User: The target is a NUDIX domain-containing protein from Bacillota: METILMNMVRIFKGDEVLVLDKKINEGWEGLTFPGGKMEPFETFEEAAIREIKEETNLNIRNLRYDGTIVWYESNRRLVGMLYTTSDFSGDLITIGDEGKLFFQNYLDFLKVKEKSDSMEDILSIYNHEYREIYIYFDQAGSVTHKKKLI

The starting minibinder is: RSRSRRRRHIEKNELGEEIDVVTEEFSEEEREERAASESILSAMREFMGPDIDPEDEEKLLALRRAR

In silico complex, binder last:
Amino acid sequence: METILMNMVRIFKGDEVLVLDKKINEGWEGLTFPGGKMEPFETFEEAAIREIKEETNLNIRNLRYDGTIVWYESNRRLVGMLYTTSDFSGDLITIGDEGKLFFQNYLDFLKVKEKSDSMEDILSIYNHEYREIYIYFDQAGSVTHKKKLI
Amino acid sequence: RSRSRRRRHIEKNELGEEIDVVTEEFSEEEREERAASESILSAMREFMGPDIDPEDEEKLLALRRAR
């Protein structure tokens, strides 16, 4: 089974969180947190730090691991490692290759309805409702069930 | 009517440890409604952005257009 390892970082500035508004398709915009794919020979935290630097120009440190989300398809799985930090430096690039980046009040962000796919599950891990979530797909590409570990 | 969409229960792992689990199951109608928005290709796009394989991105775009 092919495994793809990925990361995501929730970055706080006081009561604000760094939000990425991705350009996915016309009419398919959704708010998310920055992250990306792990490269060979990196630790999980090294990959997260590199991706955040590449995407946002911010230098992050003191990452807290908050949990894992896994998507299972017939021949592959995606594993997302979820981190939080409030320790960063550098000047944010507000318009990047993946979309618009900005700080938003966290409670307001939680109320936004147009978040990216899976973001509700991801937020339930960040907010410590669950430590791990597994999402299972059938061969037709439809989600069949989820397992959420407390 | 049933509230079986979400069930909290205890499972044992391979080490014999009890773990606390919530299982959420989806009806056939819910599966059809979610297919375009909750795919593994959407998960790849969520995390990878411009690093996503172009073939996978085209499949994701086609899936979303079909909706």
């Amino acid at each position: 089974m092919e495994t793809i390892l990925m990361n995501m970082v929730r970055i706080f500035k006081g009561d604000e969180v760094l939000v990425l508004d991705k350009k996915i398709n016309e009419g398919w915009e959704g708010l998310t947190f920055p992250g990306g794919k792990m490269e060979p020979f990196e630790t999980f935290e090294e990959a997260a730090i590199r991706e955040i630097k590449e995407e946002t120009n911010l230098n992050i440190r003191n990452l807290r691991y908050d949990g894992t989300i896994v998507w299972y398809e017939s021949n592959r799985r995606l594993v997302g490692m979820l981190y939080t930090t409030s320790d960063f430096s550098g000047d944010l690039i507000t318009i990047g290759d993946e979309g618009k980046l900005f700080f938003q009040n966290y409670l307001d962000f939680l109320k936004v309805k147009e978040k990216s796919d899976s973001m509700e599950d991801i937020l339930s891990i960040y907010n410590h409702e669950y430590r791990e979530i597994y999402i299972y797909f059938d061969q037709a590409g439809s989600v069949t069930h989820k397992k959420k570990l407390i | 009517r049933s509230r079986s969409r979400r069930r909290r229960h205890i499972e044992k792992n391979e080490l014999g440890e009890e773990i606390d689990v919530v299982t959420e199951e989806f009806s056939e109608e819910e599966r059809e409604e979610r297919a375009a928005s909750e795919s593994i290709l959407s998960a790849m796009r969520e995390f990878m952005g411009p690093d996503i394989d172009p073939e996978d991105e085209e499949k994701l775009l086609a899936l979303r257009r079909a909706r």

All structures and binding effects discussed here are computed, and none is measured.

Statement: the binder changes L61V and R67A would impair predicted recognition of the target. True?

Model: Not true; predicted recognition stays about steady. They shorten side chains in helix 3 and at the tail, but neither this mutant nor the start has a reliable placement on the target. The start remains the best design so far.

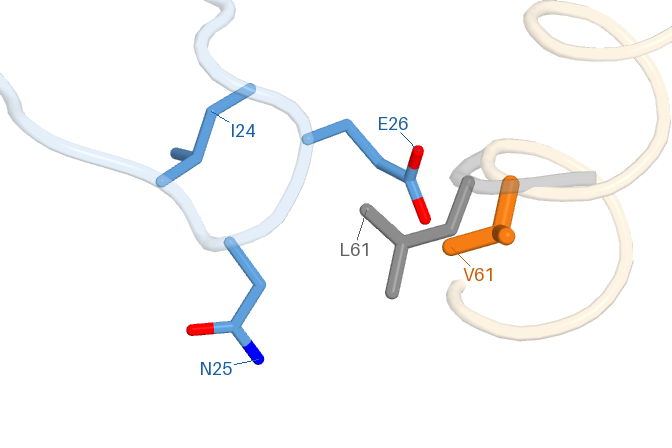
L61V near target I24, N25 and E26, with the old side chain gray, the new one orange and target residues blue. In every panel, a dashed line is a polar contact in that particular model; the text follows the consensus of the predictions, so the two can differ.

User: Tell me if E25A, R31I, A43Y and F47Y together compromise predicted binding.

Model: Yes, predicted binding is compromised. The mutant removes charges from strand 2 and helix 1 and puts tyrosines in helix 2. Its placement is uncertain, so contacts cannot explain the loss.

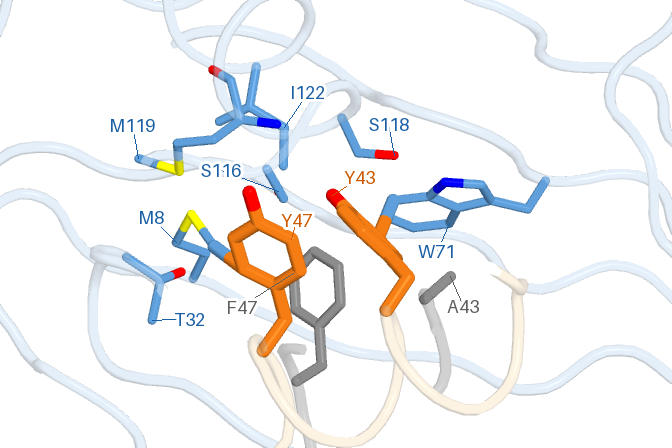
F47Y and A43Y with target M8, W71 and I122.

User: Explain how I40F changes predicted binding.

Model: It erodes predicted binding. Helix 2 gains an aromatic ring, but there is no dependable pose to interpret, and the start stays ahead.

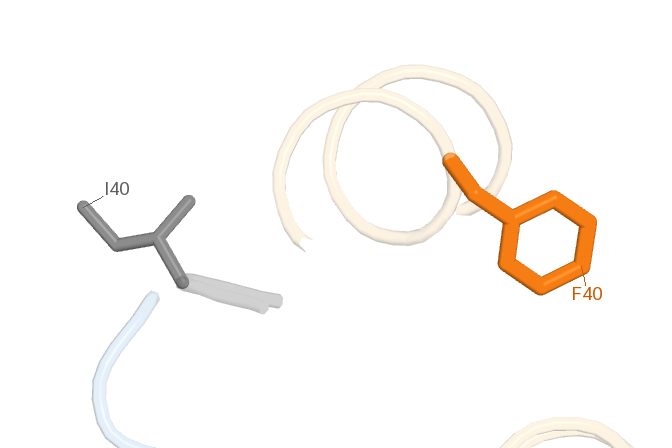
I40F, with the old binder laid onto the new pose and no target residue close enough to draw.

User: With E14S, T23E and K59R, is predicted binding tightened or loosened?

Model: Seemingly neither. A loop loses an acid, strand 2 gains one and helix 3 keeps a positive charge, with the pose still unresolved.

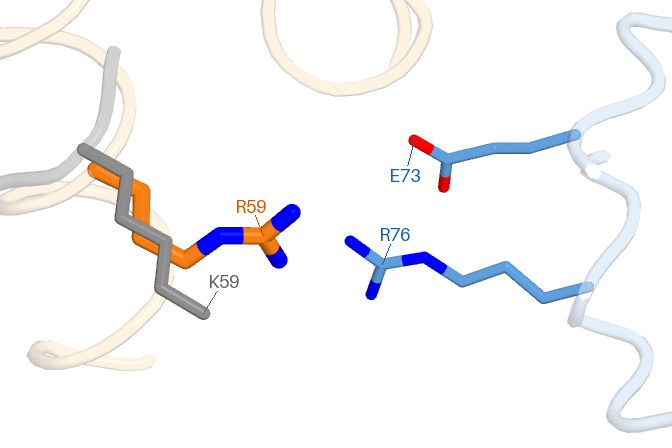
K59R with target E73 and R76.

User: Statement: E24K would impair predicted recognition. True?

Model: True, predicted recognition is impaired. This reverses a charge on strand 2, though no trustworthy contacts show why that matters.

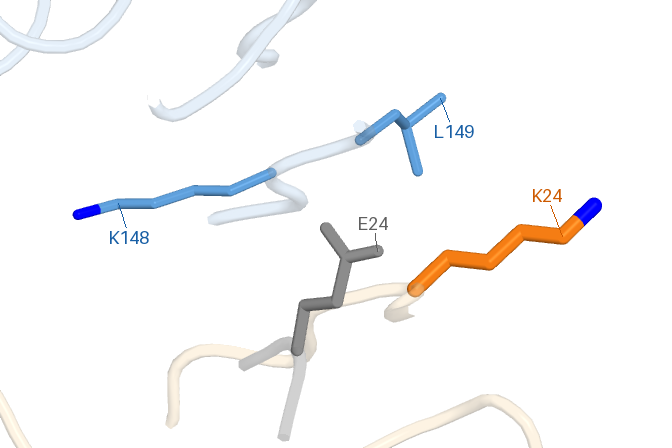
E24K with target K148 and L149, the old binder laid onto the new pose.

User: Tell me if T23D, F26Y and R64W compromise predicted binding.

Model: Yes, it is predicted to weaken. Strand 2 becomes more polar and helix 3 trades a charge for a bulky ring. The docking is too uncertain to suggest a cause.

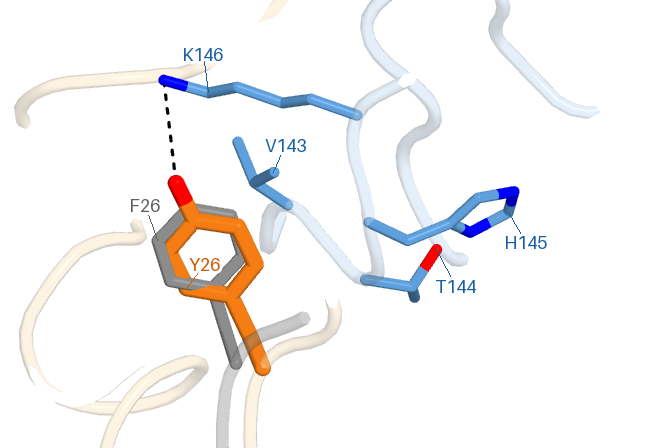
F26Y with target V143, T144, H145 and K146.

User: Briefly, how do E11R, A36L, E46R and R67K affect modelled binding?

Model: They erode modelled binding. Charges flip in strand 1 and helix 2, helix 1 gains a leucine and the tail stays basic, all without a settled pose.

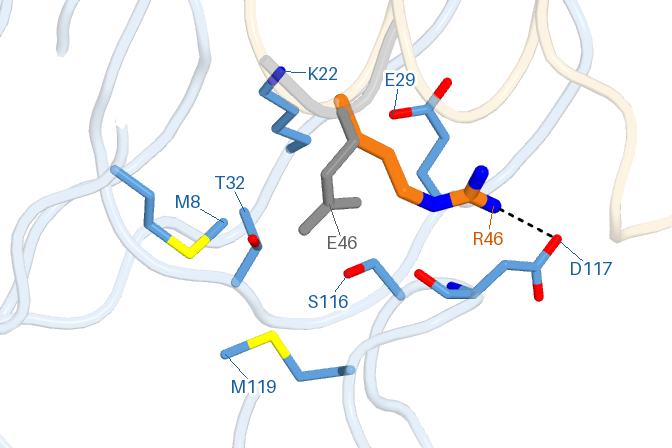
E46R with target K22, E29, T32 and D117.

User: With E38Q, I40L and F47D, is predicted binding tightened or loosened?

Model: Loosened, by the look of it. A loop loses a charge, while helix 2 has one aliphatic side chain reshaped and a ring replaced by an acid. No reliable contacts tell these effects apart.

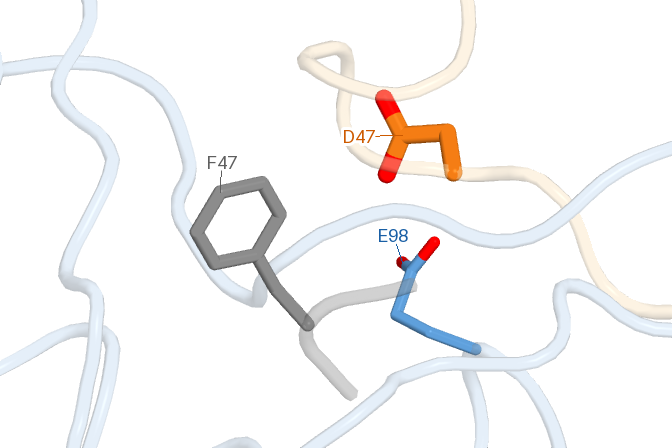
F47D with target E98, the old binder laid onto the new pose.

User: Statement: E25D, L61A and R67Q would impair predicted recognition. True?

Model: Not true; it is expected to hold roughly steady. Side chains shrink in strand 2, helix 3 and the tail, and placement remains doubtful.

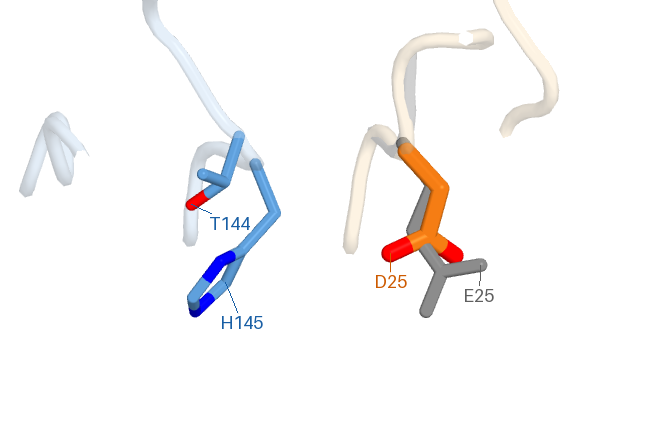
E25D with target T144 and H145.

User: Tell me if E38N and M44W compromise predicted binding.

Model: No, the prediction is about the same. Neither the neutral loop residue nor the large ring in helix 2 settles the pose, so the start is still the best design so far.

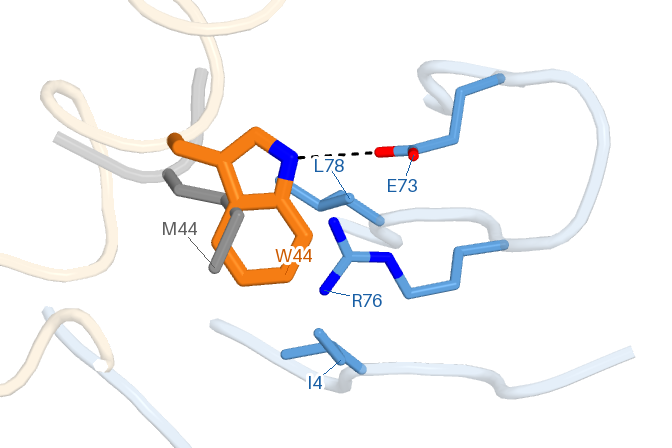
M44W with target I4, E73, R76 and L78.

User: What do I40F and E46D do to predicted binding?

Model: They boost predicted binding, and this mutant becomes the best design so far. A credible pose appears, with both helix 2 residues at the interface. F40 lies against target W71, Y72, E73, R76, R77, L78 and F137, a broad patch that plausibly suits a flat ring. D46 hydrogen-bonds to the side chain and backbone of target S118, and its own backbone bonds to target K22. Since I40F alone fares worse, the gain seems to need E46D, by itself or in combination.

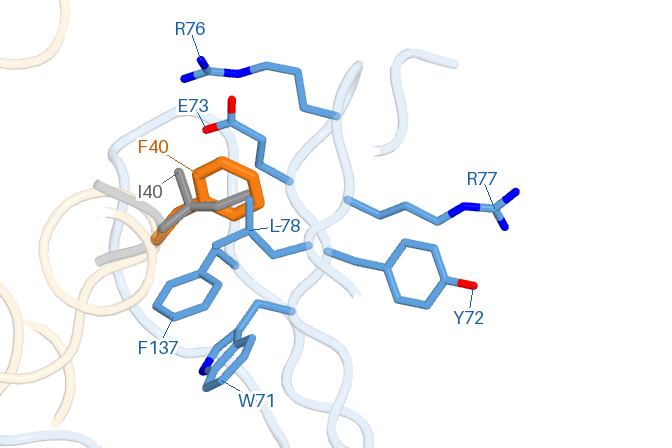
I40F with target W71, Y72, L78 and F137.

User: With V21A and F47L, is predicted binding tightened or loosened?

Model: Loosened, it appears, and the pose turns unreliable again. Before the changes, V21 in strand 2 rests on target K147 and L149, and F47 in helix 2 nestles among target M6, N7, M8, W71 and I122. Smaller side chains may underfill these largely nonpolar sites, though either change could be responsible.

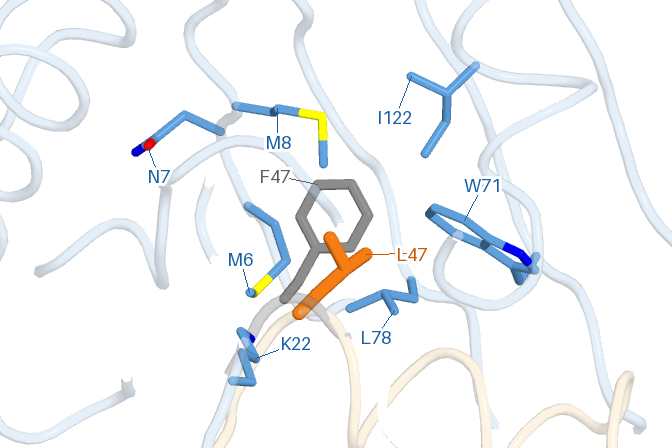
F47L with target M6, M8, W71 and I122.

User: Statement: R45Y would impair predicted recognition. True?

Model: Not true; predicted recognition improves, so the change is kept. In helix 2, R45 forms a salt bridge with target E29. Tyrosine leans against E29 instead, hydrogen-bonds to the backbone of target K23 and preserves the bond from its own backbone to target K22. Binder F47 also gains a backbone hydrogen bond with target G36. Better seating of the helix may outweigh both the lost salt bridge and binder D51's new proximity to the like-charged target E98.

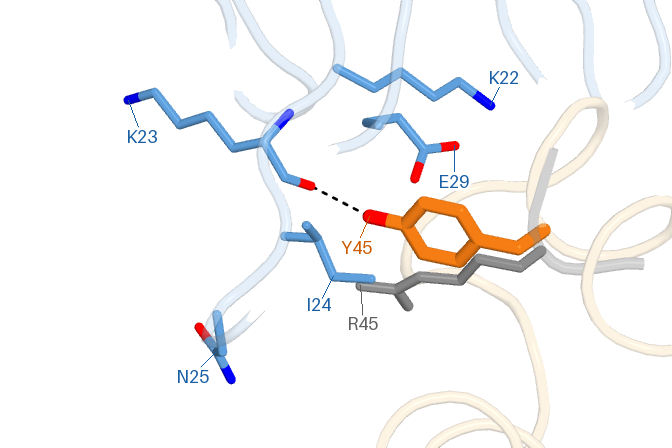
R45Y with target K22, K23 and E29.

User: Tell me if V21L, S37H and D46Q compromise predicted binding.

Model: They don't; they are predicted to strengthen it, giving a new best design so far. L21 keeps valine's contacts with target K147 and L149, and H37 in helix 1 only grazes target D117, as serine does. The longer, neutral Q46 gives up the bonds to target S118, hydrogen-bonds to target T32, touches target S116 and retains its backbone bond to target K22. Binder D51 also no longer crowds target E98. Position 46 shifts its contacts most, but its share of the gain is unknown.

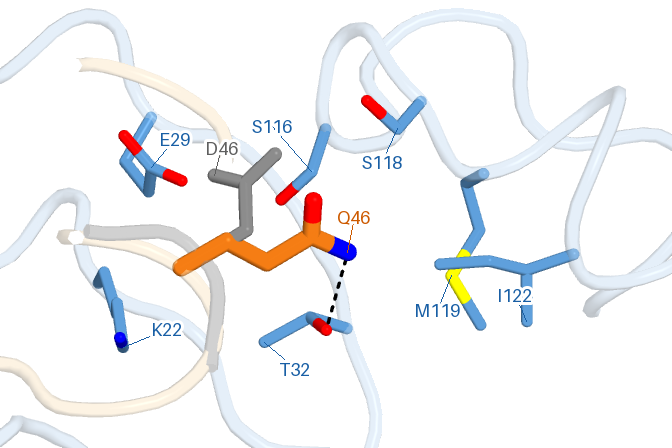
D46Q with target K22, T32, S116 and S118.

User: Explain briefly how S42G, D53P, E57R and L61I change predicted binding.

Model: They boost it in the prediction, and all four carry forward. In helix 3, I61 now sits against target I24 and N25 and R57 brushes them, where neither predecessor has a lasting contact. G42 in helix 2 loses a faint touch on target D117, and loop position 53 has no stable target contact either way. Added packing by helix 3 may help, but no change is tested alone.

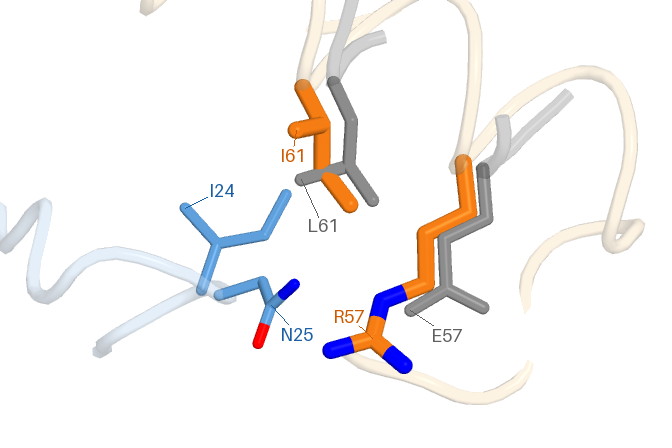
L61I and E57R with target I24 and N25.

User: With R31N and M44I, is predicted binding tightened or loosened?

Model: Greatly loosened, by the look of it. In helix 1, R31 lies along target S142 and T144, whereas the shorter N31 keeps only S142, adding a backbone hydrogen bond. I44 in helix 2 still touches target L78, as methionine does. However, binder F47 loses its backbone bond to target G36 and its contact with target G80 and L82. New bonds from binder E38 and S39 to target S118 and D117 evidently do not compensate. The branched isoleucine might unseat helix 2, but the two changes cannot be separated.

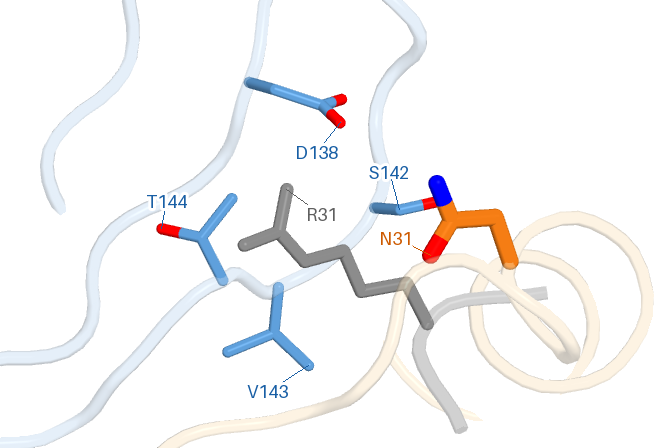
R31N with target D138, S142, V143 and T144.

User: Statement: I61F would impair predicted recognition. True?

Model: Not true; predicted recognition stays about level, and I61 is retained. The ring meets the same target I24 and N25, while binder Q46 loses touch with target M8. Extra bulk seems to offer nothing here.

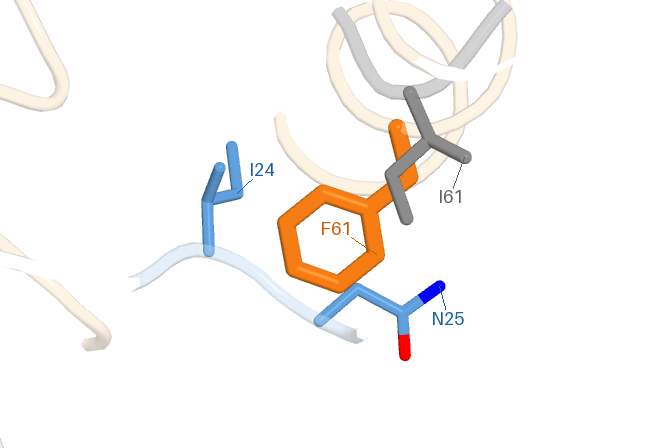
I61F with target I24 and N25.

User: Tell me if A35N, E38W, Q46M and L60F compromise predicted binding.

Model: Yes, predicted binding is severely compromised. In the loop, W38 contacts target S118, F137 and V143 but forfeits E38's salt bridge with target K146. M46 lies against target M8, W28 and S118, without glutamine's hydrogen bond to target T32. F60 in helix 3 moves from target I24 to G27 and W28, and N35 in helix 1 only skims target A140 to S142. Binder R31 and R34 gain salt bridges with target D138 and D117, yet trading polar partners for nonpolar bulk may cost more. No single change can be blamed.

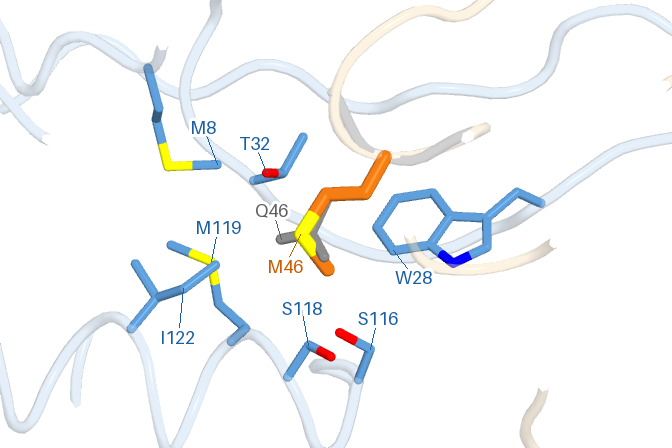
Q46M with target M8, W28, T32 and S118.

User: In short, how do E18D, L21V, F40I and R57E change predicted binding?

Model: They erode predicted binding. I40 keeps target W71, E73, L78 and F137 but misses Y72, R76 and R77, which the ring reaches. E57 loses arginine's light touch on target I24 and N25. In strand 2, V21 keeps leucine's partners and position 18 has no lasting ones, while binder I19 slips off target L149. Reduced coverage at 40 is a plausible cause, though not an isolated one.

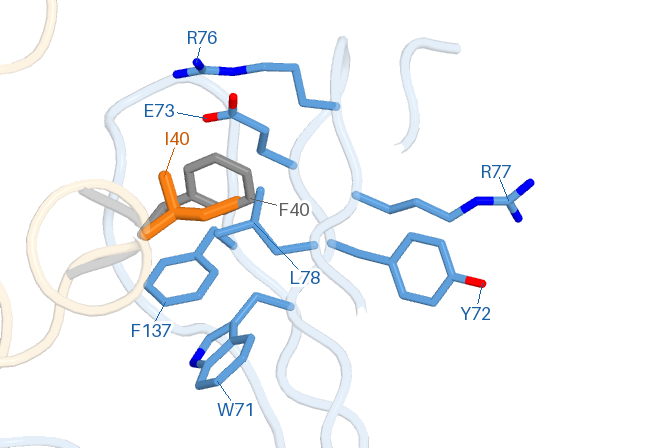
F40I with target W71, Y72, R76, R77 and L78.

User: Which design is best overall, and what does this target want from a binder?

Model: The best carries V21L, S37H, I40F, S42G, R45Y, D46Q, D53P, E57R and L61I. It has a confident modelled interface and is predicted to bind far better than the start: RSRSRRRRHIEKNELGEEIDLVTEEFSEEEREERAAHESFLGAMYQFMGPDIPPEDREKLIALRRAR

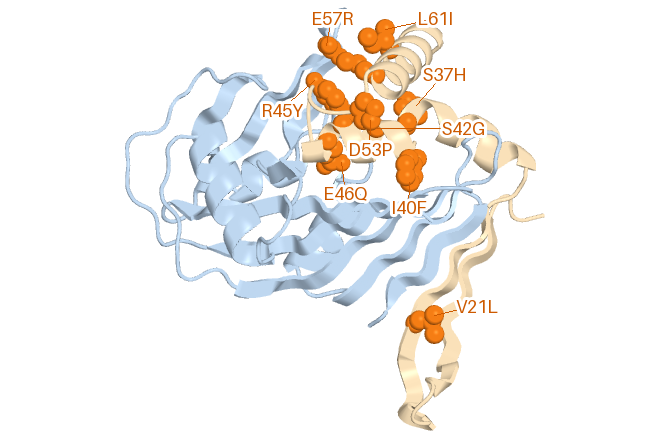
The final complex, with the target pale blue, the binder pale orange and side chains that differ from the start as orange spheres.

The predictions favor a binder whose strand 2 pairs with the target's C-terminal stretch, through backbone bonds from D20, V22, E24 and F26 to target I150, K148, K146 and T144. Nonpolar side chains at 21 and 26 cover that stretch, and acidic E24 and E38 meet target K148 and K146.

Helix 2 carries the other main contact. The predictions favor F40 against target W71 and L78, F47 among target M6, M8 and I122, Y45 beside target K22 to I24, and a hydrogen-bonding side chain at 46, with glutamine reaching target T32. Helix 3 adds aliphatic L60 and I61 on target I24, plus salt bridges from D56 and R64 to target R76 and D117.

They disfavor reversing the charge at 24. With less certainty, because these changes come in groups, they also disfavor replacing F47, shrinking F40 once the pose is established, combining R31N with M44I, and putting nonpolar bulk at 38 and 46.